Researcher: An aspartate in a loop of the target, adenosylcobinamide kinase from Bacillaceae, meets two positive side chains of a nanobody at once.

The target sequence is: MQLVVGGAYSGKRKLVKAQYRKHSWLTAYEGDLLCDWKTSWAENSTLILEGWEIWIANELKKMDDDVEIRKRFQSLINDLKVKEQKRNDTIVIIMLEVGRGIVPINKEERRVRDLLGWLLQDVANHANDVQYVWHGLAKKIK

The starting nanobody, our first reference, is: QVQLVESGGGLVQAEGSLRLSCLVSGDVSLSVIFGWYRQAPGKQREFVARIADKDEIVYADSVRGRFTISKDNSKKTLYLQMGSLQPEDTAVYYCRLKSGETYWGQGTQVTVSS

How do they fit together?

Modeller: The structures and binding effects here are computed, and only experiments could confirm them. Numbering is sequential along each chain, with no antibody scheme. That aspartate is target D32, which forms salt bridges with binder R96 and K98 in CDR3. K98 also hydrogen-bonds to the backbone of target W25 and lies against target L26 and S40. In CDR2, binder R50 pairs with target D36, and it joins binder V58 and framework F47 around target L33. Binder I33 in CDR1 rests on target D36 and T39, while framework Y37 hydrogen-bonds to the backbone of target G31.

Researcher: What does V to L at position 32 of the binder do?

Modeller: It scores level with the reference and is not kept. Neither side chain at this CDR1 position makes steady target contact. Binder R96 and T102 gain hydrogen bonds to target E30, without evident benefit.

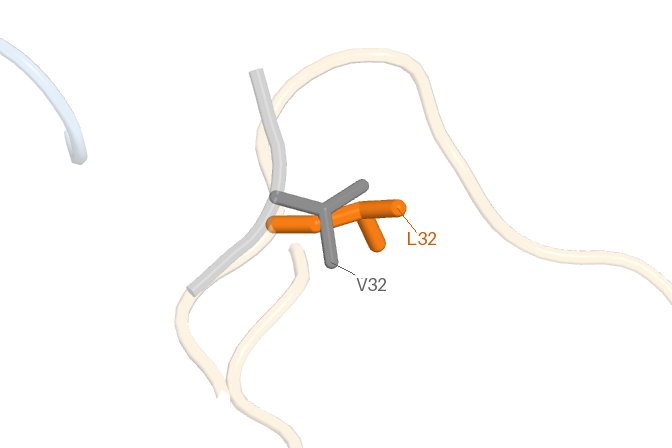
V to L at position 32, with the old side chain gray and the new one orange; target residues, blue in close-ups, are too distant to appear here. Throughout, dashed lines are the polar contacts of just the one model drawn; some don't hold up in repeat predictions, and the text doesn't count them.

Researcher: And S to R at position 31?

Modeller: Predicted binding is about the same, so the reference stays. The serine grazes target T39 and the longer arginine settles against it, but that extra contact seems to add little.

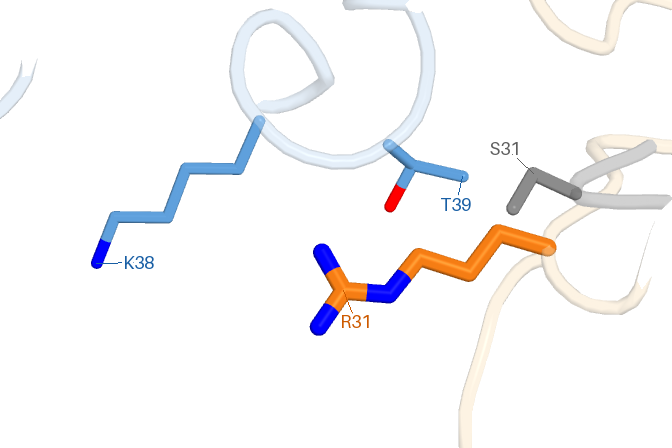
S to R at position 31, with target K38 and T39.

Researcher: Suppose V to L at position 32 comes with T to I at position 102.

Modeller: That candidate scores above the reference and replaces it. Binder L32 still has no steady contact, but I102 in CDR3 lies against target E30, where the threonine had no lasting contact. Binder R96 gains a hydrogen bond to the E30 backbone, as it does with the leucine alone. Since that single change is neutral, isoleucine probably supplies the gain, perhaps by covering the nonpolar stem of the glutamate.

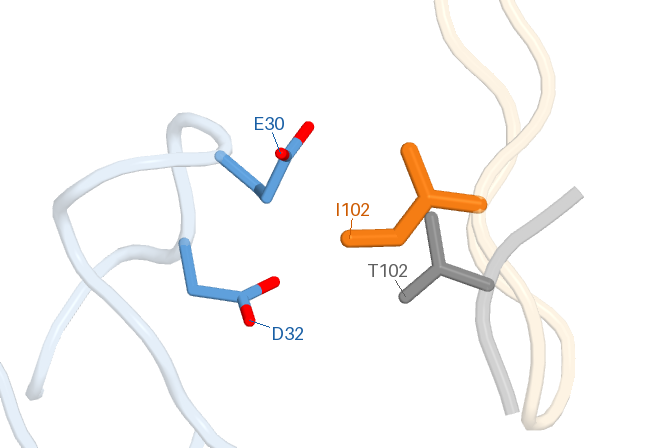
T to I at position 102, with target E30 and D32.

Researcher: What about I to M at position 33 with R to Y at position 50?

Modeller: Predicted binding is far weaker, and the nanobody cannot be placed reliably. In the reference, binder I33 touches target D36 and T39, while R50 touches target L33 and pairs with D36. Tyrosine cannot form that salt bridge, and methionine is more flexible than isoleucine, so either could be responsible.

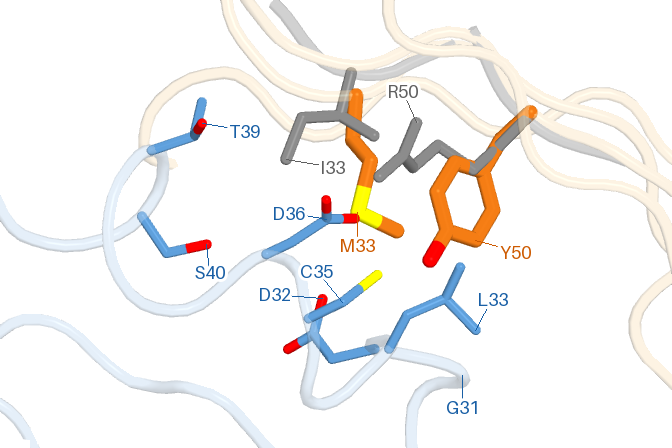
I to M at position 33 and R to Y at position 50, overlaid on the reference pose, with target L33, D36 and T39.

Researcher: How about I to L at position 33 with R to K at position 96?

Modeller: The pair is predicted to be severely damaging, leaving no trustworthy pose. Lysine keeps the charge but may not reach both target D32 and the E30 backbone as arginine does. Leucine branches differently and may fit less well on target D36 and T39. Their effects cannot be separated.

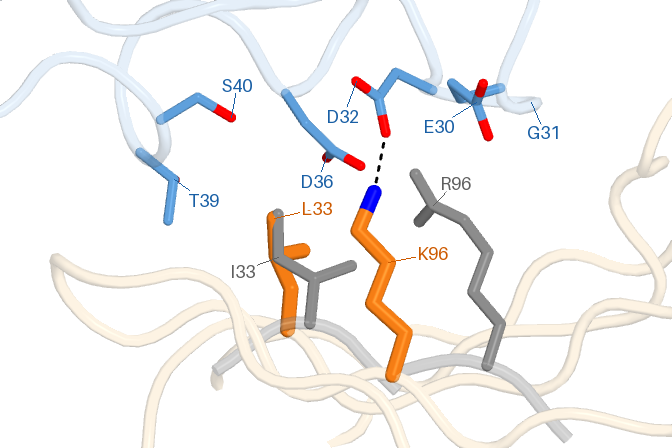
I to L at position 33 and R to K at position 96, with target E30, D32, D36 and T39.

Researcher: What happens with V to S at position 58?

Modeller: It scores below the reference. Binder V58 sits against target L33, and serine loses that contact. A small polar side chain is probably a poorer neighbour for a leucine, and the valine stays.

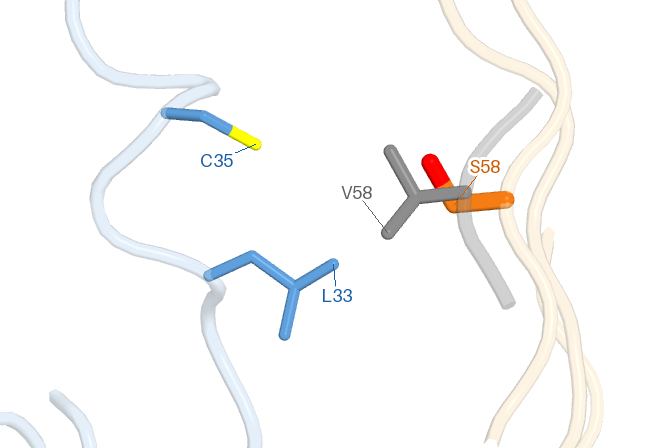
V to S at position 58, with target L33 and C35.

Researcher: And A to T at position 52 with E to D at position 56?

Modeller: Together they are predicted to stabilize the complex, and both enter the reference. Neither CDR2 position contacts the target steadily before or after, so the contacts do not explain the gain or show which change matters.

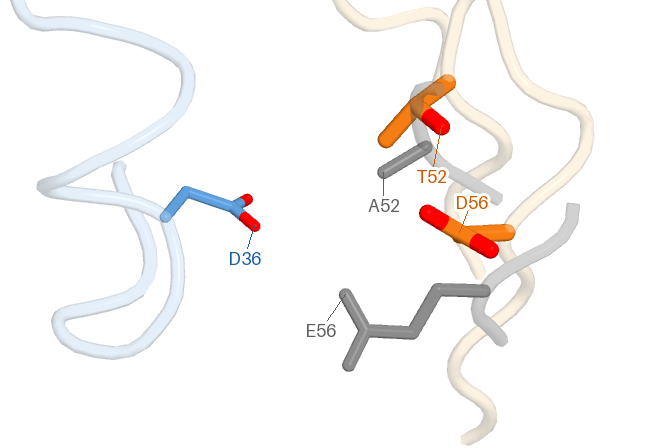
A to T at position 52 and E to D at position 56, with target D36.

Researcher: How does S to T at position 99 fare with I to T at position 102?

Modeller: Predicted binding is weaker, so neither is kept. Binder position 99 has no steady contact in either form, while T102 only brushes target E30, which isoleucine covers. The lost packing is a plausible cause, although this pair does not isolate it.

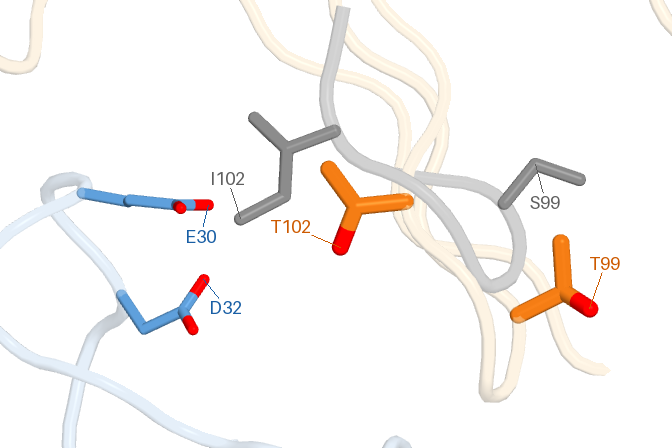
S to T at position 99 and I to T at position 102, with target E30 and D32.

Researcher: Take I to V at position 33 with K to M at position 98.

Modeller: This candidate scores far below the reference, and its placement is uncertain. Methionine lacks the charged amino group with which binder K98 bonds to target D32 and the W25 backbone. Valine offers less surface to target D36 and T39. Either loss, or both, could matter.

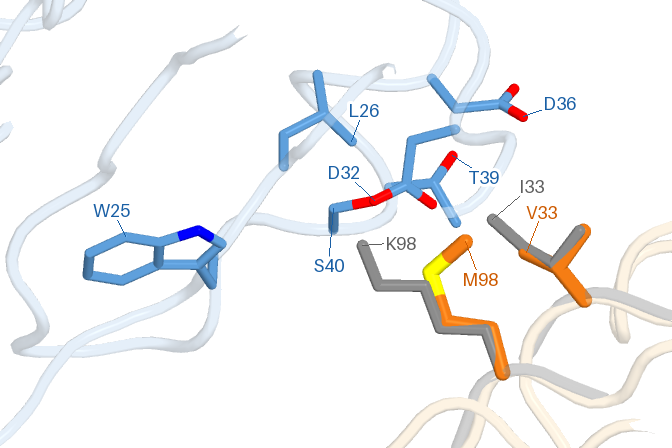
I to V at position 33 and K to M at position 98, overlaid on the reference pose, with target W25, D32, D36 and T39.

Researcher: What of L to W at position 32 with K to R at position 98?

Modeller: They are predicted to destabilize the complex. Tryptophan, like the leucine in this reference, only skims target T39. Arginine keeps the bonds to target W25 and D32, but its packing shifts from D32 to S40, and binder I102 loses its contact with target E30. Added bulk from either change may disturb the fit, even with the charge preserved.

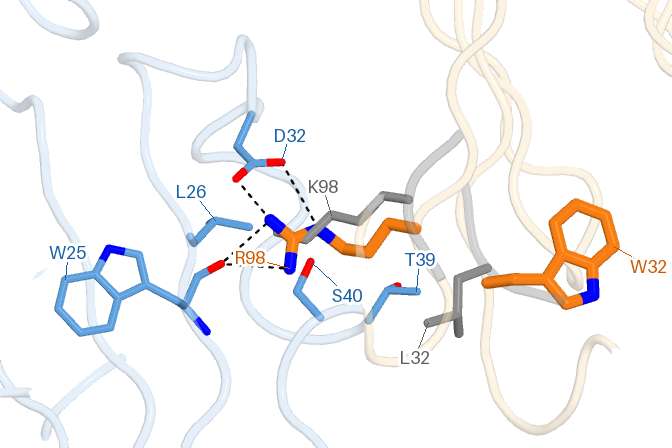
L to W at position 32 and K to R at position 98, with target W25, D32, T39 and S40.

Researcher: And R to H at position 50 with R to D at position 96?

Modeller: Predicted binding is much weaker, with no dependable pose. The two binder arginines form salt bridges with target D36 and D32, respectively. Histidine is shorter and mostly neutral, and aspartate brings negative charge toward an acidic loop. Poorer charge matching is the likely reason, though each change's share is unknown.

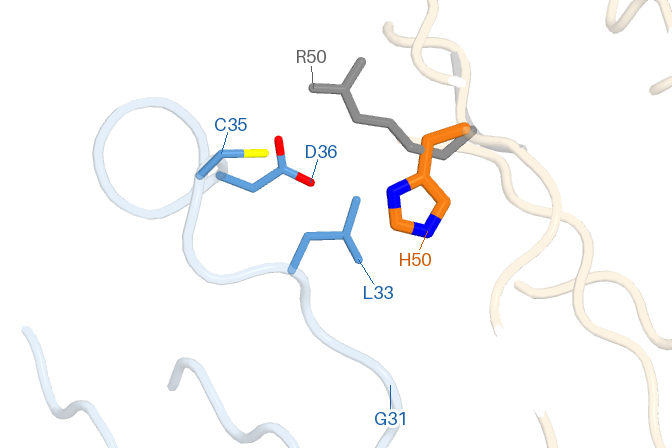
R to H at position 50, overlaid on the reference pose, with target L33 and D36.

Researcher: What does I to T at position 102 do alone?

Modeller: It scores below the reference, so isoleucine stays. Threonine hardly reaches target E30, and binder R96 loses its hydrogen bond to that residue's backbone. This isolates position 102 and suggests that its packing also helps seat the arginine.

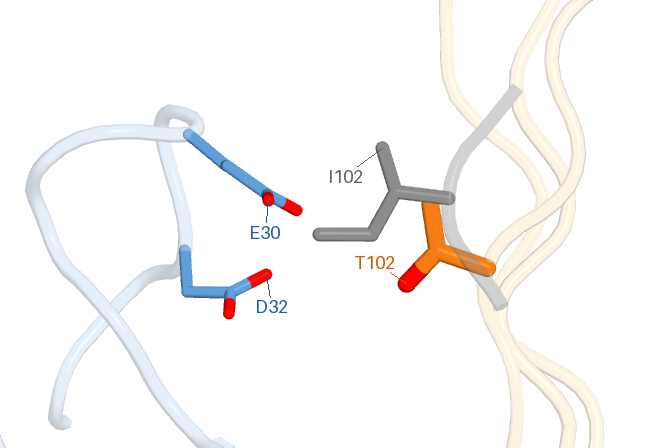
I to T at position 102, with target E30 and D32.

Researcher: How about S to V at position 31?

Modeller: It is predicted to be advantageous and joins the reference. Neither serine nor valine holds a steady target contact, but binder K98 gains a hydrogen bond to target S40. The effect may be indirect, through the way the binder's loops settle.

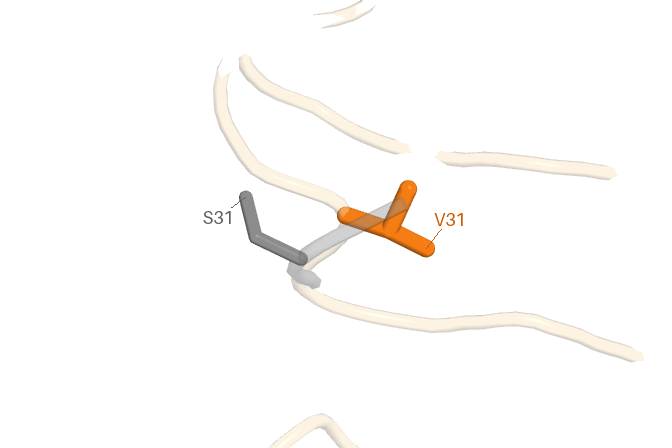
S to V at position 31, with no target residue near enough to draw.

Researcher: What follows from T to H at position 52 with R to Y at position 96?

Modeller: They are predicted to destabilize the complex greatly, and no convincing pose emerges. Binder T52 only grazes target D36, whereas R96 lies against target D32, pairs with its charge and bonds to the E30 backbone. That makes losing arginine the likelier cause, without excluding the histidine.

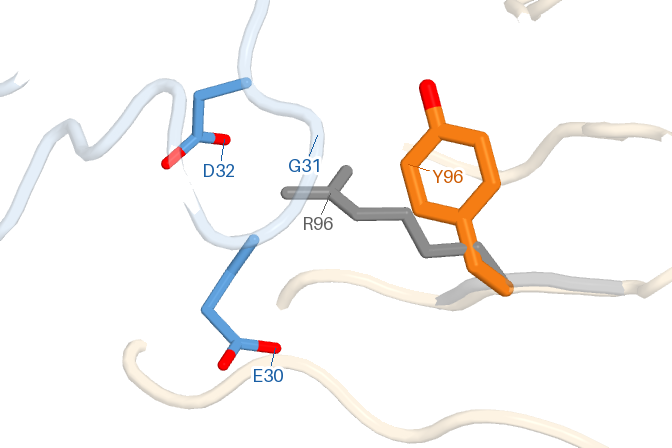
R to Y at position 96, overlaid on the reference pose, with target E30, G31 and D32.

Researcher: And R to T at position 96 by itself?

Modeller: It scores far below the reference, again without a reliable pose. Threonine is short and neutral, so it presumably cannot replace the links to target D32 and E30. Here replacing the arginine is enough on its own, which fits the poor showing of every candidate that alters it.

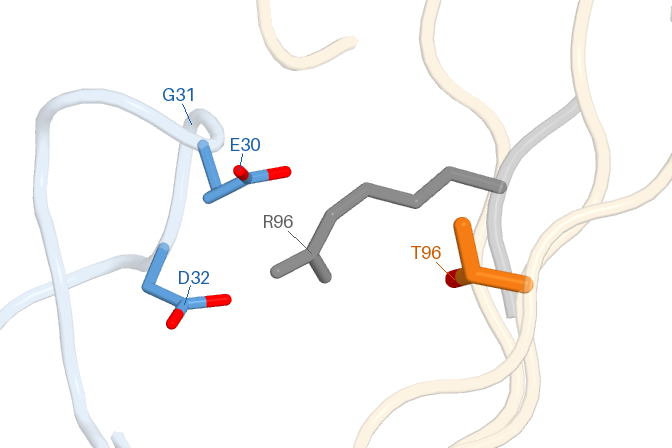
R to T at position 96, with target E30, G31 and D32.

Researcher: Which design comes out best overall?

Modeller: The current reference, carrying V31, L32, T52, D56 and I102. It scores far above the start, and its predicted interface is moderately confident.

Its sequence is: QVQLVESGGGLVQAEGSLRLSCLVSGDVSLVLIFGWYRQAPGKQREFVARITDKDDIVYADSVRGRFTISKDNSKKTLYLQMGSLQPEDTAVYYCRLKSGEIYWGQGTQVTVSS

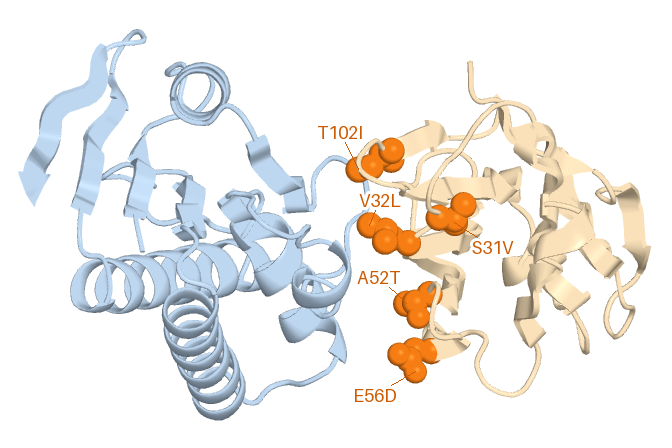
The whole final complex, with the target pale blue, the binder pale orange and side chains that differ from the start as orange spheres.

Researcher: So what does this target want from a binder?

Modeller: The predictions favor positive side chains facing its acidic loop. The clearest case is binder R96, which engages target D32 and the E30 backbone. Binder K98 links target D32, W25 and S40, R50 pairs with target D36, and binder I33 rests on target D36 and T39, though the evidence for these three comes only from paired changes.

Around those charges, the predictions favor nonpolar side chains: isoleucine over threonine at binder position 102, against target E30, and valine over serine at 58, although V58 has no steady contact in the final model. Framework aromatics, never varied here, complete the interface, with binder Y37 bonding to target G31, F47 lying on target L33 and W104 bonding to target E30.

They disfavor removing or reversing the positive charges, and neither candidate that exchanges arginine and lykine alongside another change holds up. They leave more room at peripheral binder positions such as 31, 52 and 56, where predicted binding can improve without a new direct contact.